Reading the interface between a minibinder and HypC

The target is the hydrogenase maturation factor HypC from Escherichia coli: CIGVPGQIRTIDGNQAKVDVCGIQRDVDLTLVGSCDENGQPRVGQWVLVHVGFAMSVINEAEARDTLDALQNMFDVEPDVGALLYGEEK

The starting binder is a 93-residue minibinder: SSEADANLSDAQLKAAMKELKKEFKRTAKHFNSLGPELYFPKETVRELLKDQKMIEKILNSPKFWSKTILRYLRDNVNFYRKLAAMILEAKAQ

In silico complex, binder last:
Amino acid sequence: CIGVPGQIRTIDGNQAKVDVCGIQRDVDLTLVGSCDENGQPRVGQWVLVHVGFAMSVINEAEARDTLDALQNMFDVEPDVGALLYGEEK
Amino acid sequence: SSEADANLSDAQLKAAMKELKKEFKRTAKHFNSLGPELYFPKETVRELLKDQKMIEKILNSPKFWSKTILRYLRDNVNFYRKLAAMILEAKAQ
């Protein structure tokens, strides 16, 4: 899939445990950093997760909007949605 | 007002999506030319190449275009740019 929102649960160095739709994944924070511009750890923050990297930081509203848009693509055109999620049924 | 800020005009959205399509083609071509399989695991590169085709499909499907999808795809294009920068840094060593 091309990127899915997840919430950072824990951080150890540049590695994080991220909750993606109820499944915890190991995620590399190198591209976004483990702390924000105020020096605060990103625990609790939302990221887009792709191929084991956090590719961008998003807020909670953006995470919800993104999940809704991805679901809509699946609902409107299941062939496209299956490709986005990498699932086949 | 805030509602106007939240909803791009249809014309503004279409123009932004078309510009993003051009940017994506350039960015993907650049990334692919850098030999990413020499710098990232084979499985990772395979997924990234597969995802490029998905991104192109969405960019060619106006029925899915929205402010949210525009922002989402911009983040995806920037991701390839960041990965290309990682490769270039590694090559400079």

The site combines the target's N-terminus (Cys1, Ile2, Gly3), a largely nonpolar surface of strands and loops (Leu31, Leu48, His50, Val51, Phe53, Met55), and a helical stretch where Glu62 and Asp65 precede Ala69, Leu70 and Met73. The binder meets it with helices 3 and 4 and the loop between them. All structures and binding outcomes here are predictions from a modeled interface, with nothing measured. Each design is made from the best one so far, called the parent.

The first design carries D51V, M54F, F64I and I69M, and shows a predicted loss of affinity against the starting binder. On helix 3, valine cannot make the hydrogen bond that Asp51 forms with target His50, although Phe54 reaches further, to target Met73 and Val80. Binder Ile64 gives up target Val80, Met69 gives up target Met73, and the salt bridge from Lys63 to target Glu77 disappears. The lost polar contacts may matter, but no mutation can be singled out.

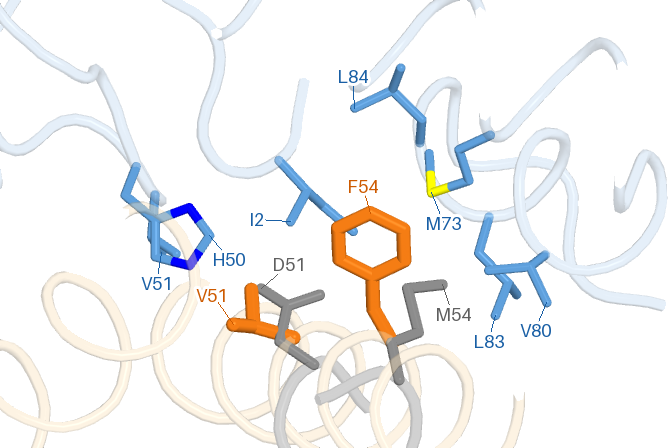
M54F and D51V near target Ile2, His50 and Met73, with old side chains in gray, new ones in orange and target residues in blue. Dashes in these pictures mark polar contacts in a single prediction; the discussion ignores those that don't recur across predictions.

T68N, I69S and K82L together are predicted to reduce affinity sharply. In the parent, these helix 4 positions touch target Asp65, Ala69, Met73 and Leu31, and Lys82 hydrogen bonds to the backbone of target Met55. The mutant cannot be placed reliably on the target, so there are no new contacts to interpret.

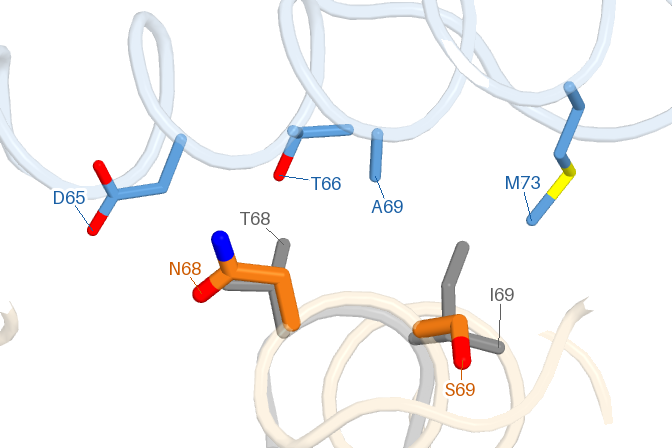
T68N and I69S, shown with target Asp65, Thr66, Ala69 and Met73.

Against the parent, the combination of T44D, I69M and M86R likely wins on predicted binding, by a slight margin. Binder Asp44 still lies against target Val51, while Met69 keeps target Ala69 and loses Met73. Near the end of helix 4, Arg86 replaces methionine's packing against target Leu31 with a hydrogen bond to target Thr30. That bond is a plausible source of the gain, though it is not isolated. All three mutations carry forward.

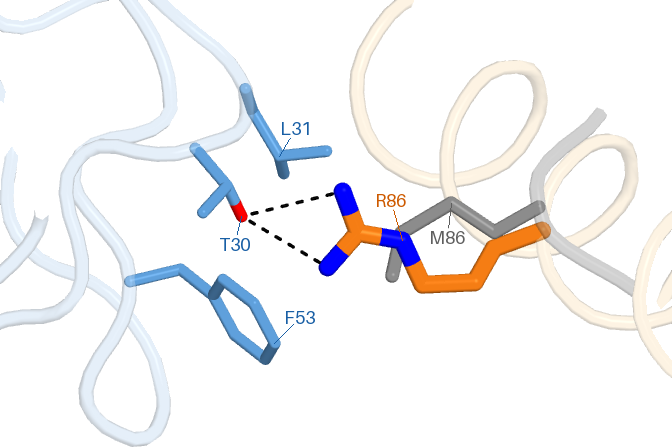
M86R beside target Thr30, Leu31 and Phe53.

With K67R, T68V and K91R on the binder, predicted binding is down. Positions 67 and 91 make no lasting target contact before or after, and Val68 touches target Asp65 as threonine does. Removing a hydroxyl beside an acid may be unfavorable, and binder Phe79 loses target Val51, but the contacts offer no clear explanation.

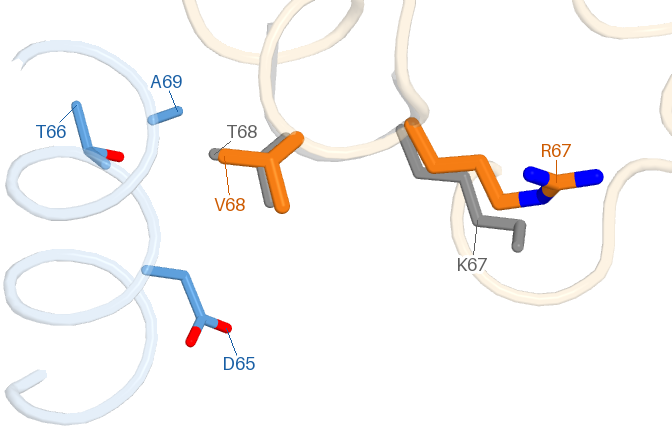
T68V and K67R, shown with target Asp65, Thr66 and Ala69.

As far as predicted binding goes, the set M54I, M69W and L83I is detrimental. Binder Ile54 loses target Ile2 and sits against target Leu83 and Leu84. Trp69 reaches target Met73, while position 83 switches from target Phe53 to Leu31. Binder Tyr72 also loses target Leu70, so the added bulk at 69 apparently does not make up for packing disturbed elsewhere.

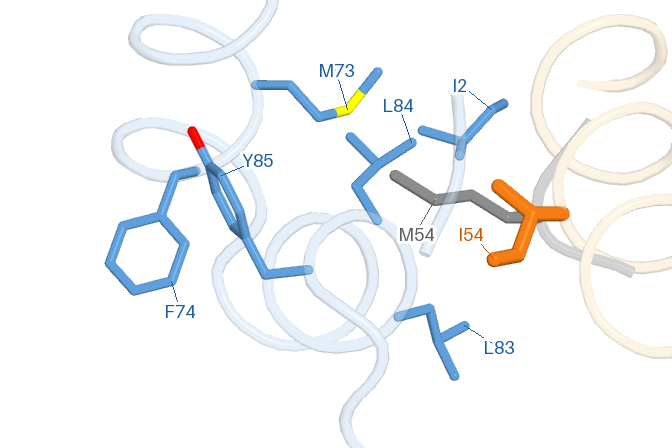
M54I among target Ile2, Met73, Leu83 and Leu84.

In comparison to the parent, the binder carrying D75H shows essentially no change in predicted affinity. On helix 4, histidine keeps aspartate's contacts with target Leu48 and Ser56, and adds packing against target Ile58 and a hydrogen bond to Glu62. Meanwhile binder Met54 loses target Ile2 and Met69 loses target Ala69, so gains and losses may cancel. The parent stays.

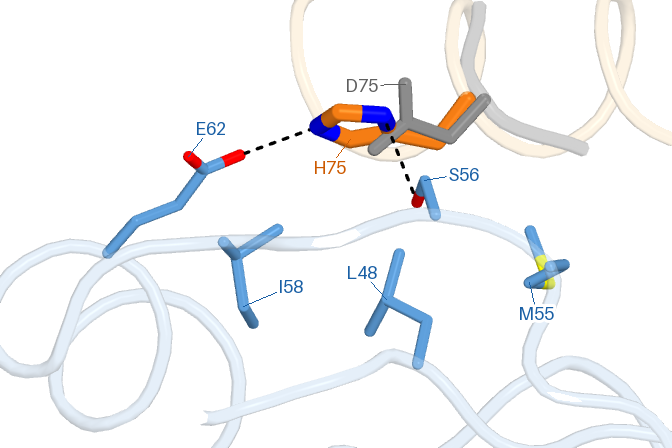
D75H near target Leu48, Ser56, Ile58 and Glu62.

R71N is predicted to reduce affinity. Arg71 reaches from helix 4 to lie against target Glu62 and hydrogen bond to target Thr66, whereas the shorter asparagine holds no steady contact. Since this is a single mutation, it is reasonable to infer that this acidic part of the target helix prefers a long, positive side chain at 71.

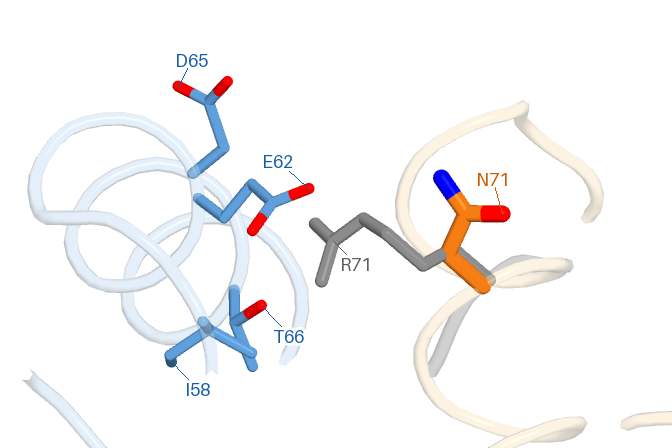
R71N, shown with target Glu62, Asp65 and Thr66.

Against the parent, the design with K63Y, R71Y and R86Y likely loses on predicted binding, and heavily. In the loop, Tyr63 only grazes target Val76, where lysine forms a salt bridge with target Glu77. Binder Tyr71 and Tyr86 lose the arginines' hydrogen bonds to target Thr66 and Thr30 and find no replacement. Stripping positive charge from a binder facing an acidic target probably contributes.

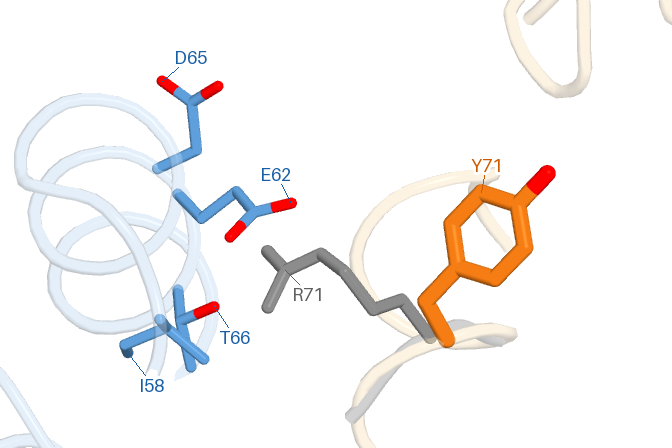
R71Y, shown with target Ile58, Glu62 and Thr66.

With E47V, F79I and R86T, predicted binding is far down. The parent's Phe79 spans target Leu31, His50, Val51, Phe53 and Met55, of which isoleucine retains only His50 and Met55. Binder Val47 loses glutamate's hydrogen bond to the backbone of target Cys1, and Thr86 does not reach target Thr30. A broad aromatic ring seems suited to this nonpolar patch, though all three mutations remove something.

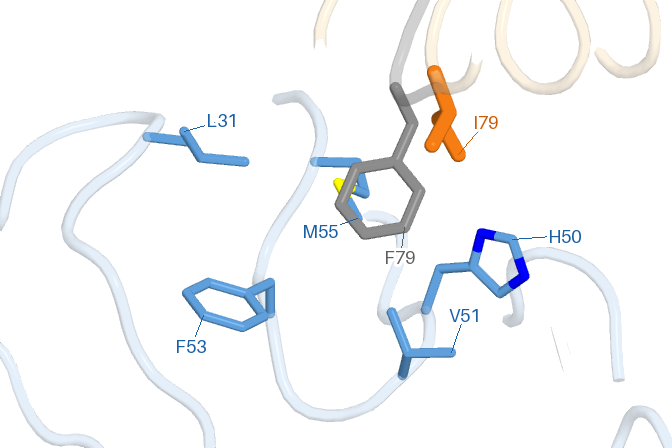
F79I facing target Leu31, His50, Val51, Phe53 and Met55.

For predicted binding, the combination of K63H, Y72I and N76F is strongly detrimental. Tyr72 on helix 4 nestles among target Ile2, Gly3, Leu48, Thr66 and Leu70 and hydrogen bonds to the Gly3 backbone. Isoleucine, lacking both ring and hydroxyl, keeps only target Ile2 and Thr66. Binder His63 also loses the salt bridge to target Glu77. Phe76 adds packing around the target's N-terminus, but that does not rescue the design.

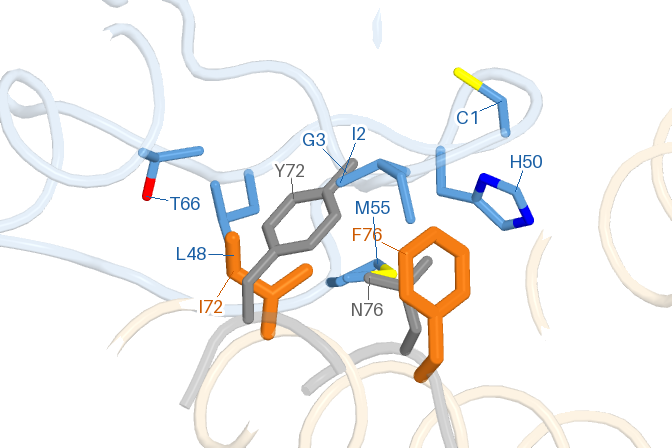
Y72I and N76F among target Ile2, Gly3, Leu48, His50 and Thr66.

The binder carrying N76H shows a gain in predicted affinity over the parent. Asn76 on helix 4 touches only target Met55. Histidine keeps that contact, packs against target His50 and hydrogen bonds to the backbone of target Gly3. A compact ring with polar nitrogens seems to suit a spot that offers both a packing surface and an exposed backbone, even though binder Asp51 loses its bond to target His50. This becomes the parent.

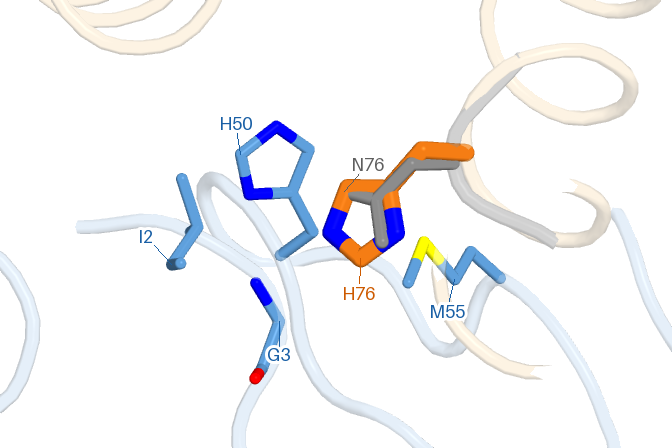
N76H near target Gly3, His50 and Met55.

S2P, L38K, D75H and H76N together are predicted to reduce affinity. Neither Pro2 nor Lys38 of the binder makes a lasting target contact. His75 again reaches target Ile58 and Glu62, but returning to Asn76 gives up target Gly3 and His50. That reversal could explain the drop, although indirect effects of the proline or lysine cannot be excluded.

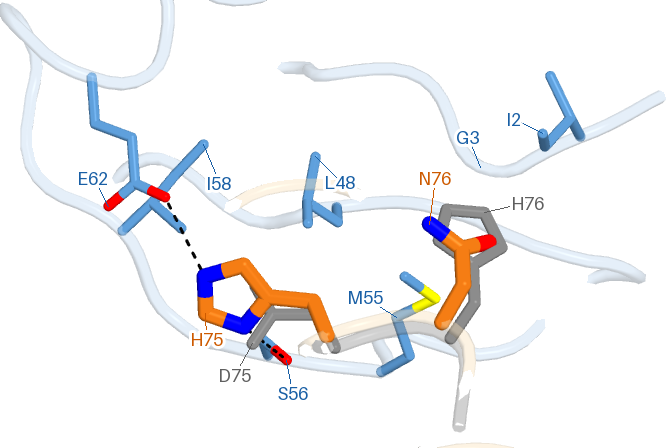
D75H and H76N near target Gly3, Met55, Ser56 and Glu62.

Against the parent, D44M likely loses slightly on predicted binding. Methionine on helix 3 keeps aspartate's contact with target Val51 and extends to target Phe53. However, binder Leu83 comes off that same phenylalanine, and Met54 loses target Ile2 and Val80. The new hydrophobic contact may simply displace existing ones.

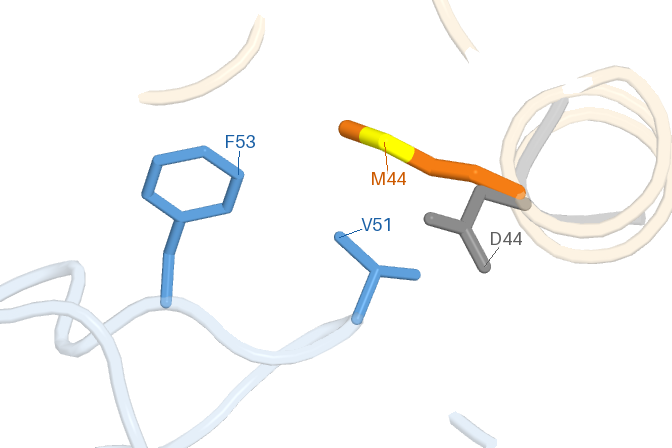
D44M beside target Val51 and Phe53.

With K50I on the binder, predicted binding is slightly down. Lys50 on helix 3 only brushes target Leu83, while isoleucine rests against target Glu87. Binder Glu47 also ends up near target Glu88. Replacing a positive side chain with a nonpolar one is plausibly a poor trade beside this acidic tail.

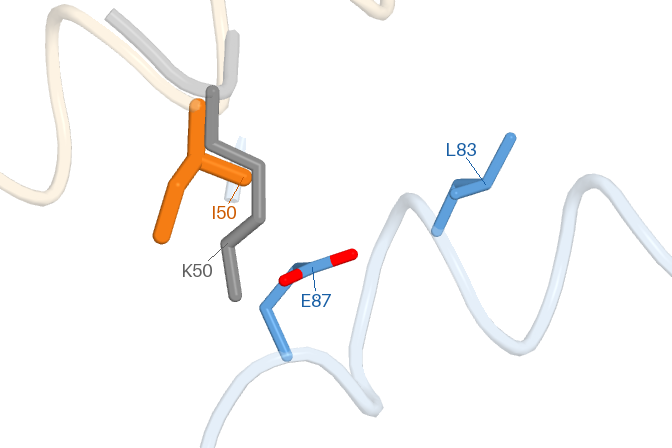
K50I near target Leu83 and Glu87.

As far as predicted binding goes, T68R is detrimental. Locally it looks attractive, since arginine keeps threonine's packing against target Asp65, forms a salt bridge with it and touches target Thr66. But binder Asp51 loses its hydrogen bond to the backbone of target Ile2, and Met54 and Ile58 lose target Val80 and Met73. Accommodating the long side chain on helix 4 may unseat helix 3.

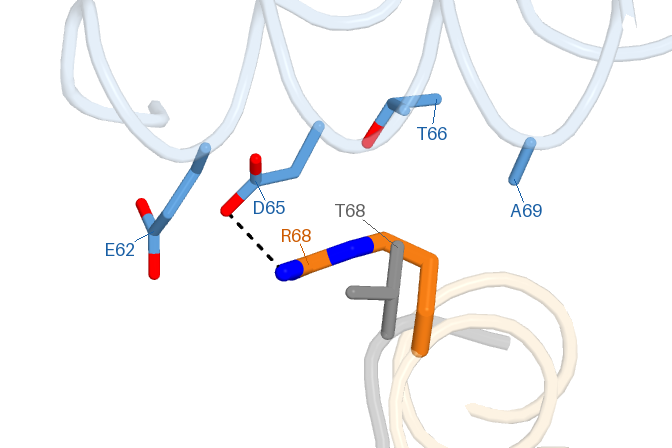
T68R facing target Glu62, Asp65, Thr66 and Ala69.

The binder carrying D51S, E56L, D75H and H76N shows a slight gain in predicted affinity. Ser51 trades aspartate's bond to the backbone of target Ile2 for hydrogen bonds to target His50 and the Cys1 backbone. Position 56 stays out of contact. His75 adds target Ile58 and Glu62, Asn76 falls back to target Met55, and binder Phe40, Phe79 and Lys82 pick up contacts. The same 75/76 pair scores a predicted loss alongside S2P and L38K, so the accompanying mutations seem to decide the matter, with Ser51 the most visible candidate. This design becomes the parent.

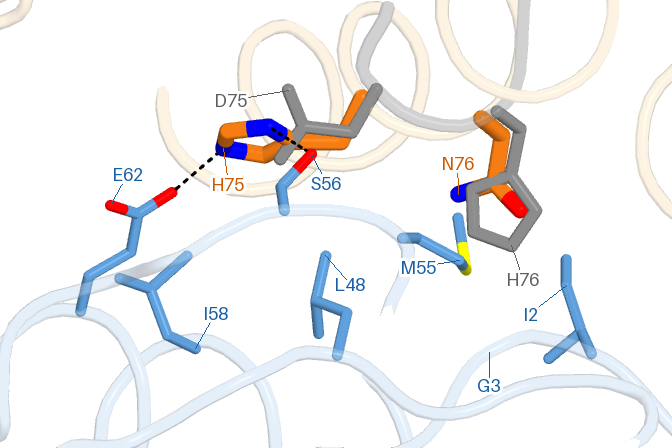
D75H and H76N, shown with target Gly3, Met55, Ile58 and Glu62.

D44E, M54Y and F79W together are predicted to reduce affinity greatly. Binder Glu44 still touches target Val51, but Tyr54 loses target Ile2, and Trp79 keeps target Leu31 and Met55 while losing His50, Val51 and Phe53. Both isoleucine and tryptophan at 79 cover less of this patch than phenylalanine, which suggests that shape matters more than size, though neither is tested alone.

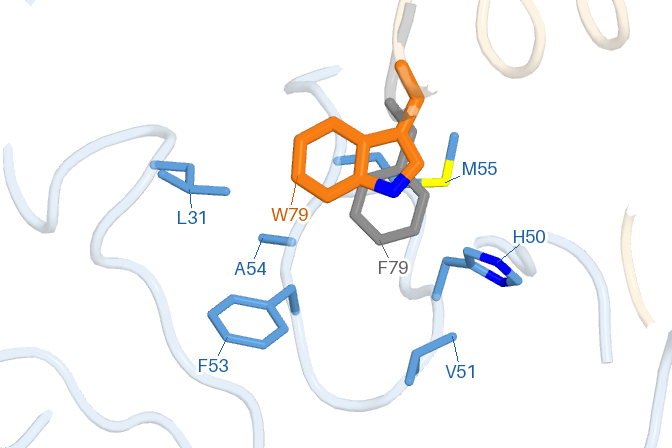
F79W facing target Leu31, His50, Val51, Phe53 and Met55.

Against the parent, K82R likely loses on predicted binding. Arginine on helix 4 preserves the charge and the hydrogen bond to the backbone of target Met55, but not lysine's packing against target Leu31. Binder Phe40 also leaves target Phe53. Lysine's slimmer chain appears better able to pack and hydrogen bond at once.

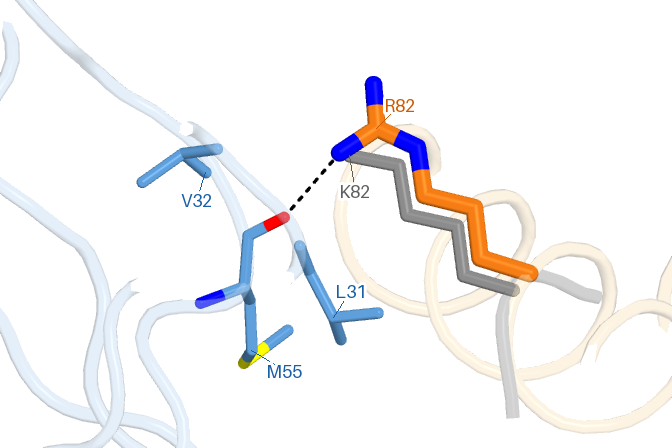
K82R near target Leu31, Val32 and Met55.

The best design overall carries T44D, D51S, E56L, I69M, D75H and M86R, and is predicted to bind far better than the start, with a confidently modeled interface: SSEADANLSDAQLKAAMKELKKEFKRTAKHFNSLGPELYFPKEDVRELLKSQKMILKILNSPKFWSKTMLRYLRHNVNFYRKLAARILEAKAQ

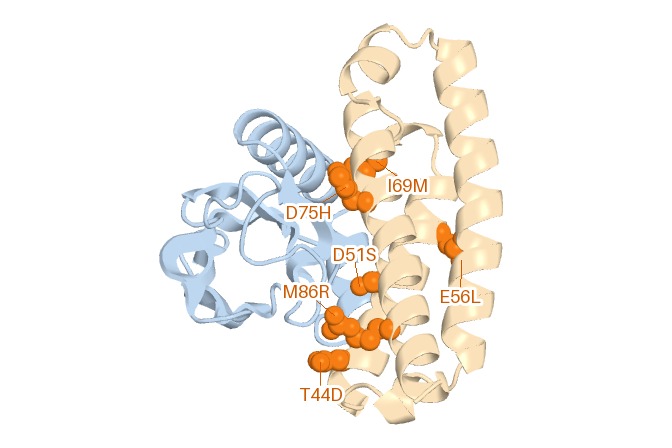
The final complex, with the target in pale blue, the binder in pale orange and side chains that differ from the start as orange spheres.

For this target, the predictions favor an interface built around two aromatics on binder helix 4: Tyr72, which packs broadly and bonds to the backbone of target Gly3, and Phe79, which fits the patch around target His50 and Met55. Between them, histidine is favored at 76 when 75 is aspartate, while the best design pairs His75 with Asn76. On helix 3, the favored residues are a small hydrogen bonding side chain at 51, beside the target's N-terminus, and a flexible methionine at 54, against target Ile2.

Around that core, the predictions favor long, positive side chains: binder Lys63 for target Glu77, Arg71 for target Glu62, Lys82 for target Leu31 and Met55, and Arg86 for target Thr30. Single mutations support 71 and 82, whereas the preferences at 51, 54, 63, 72, 79 and 86 are inferred from combined changes. The predictions argue against reshaping the aromatic anchors, removing positive charge near the target's acids, or adding bulk at 44, 54 or 68, where a new contact tends to come with losses elsewhere.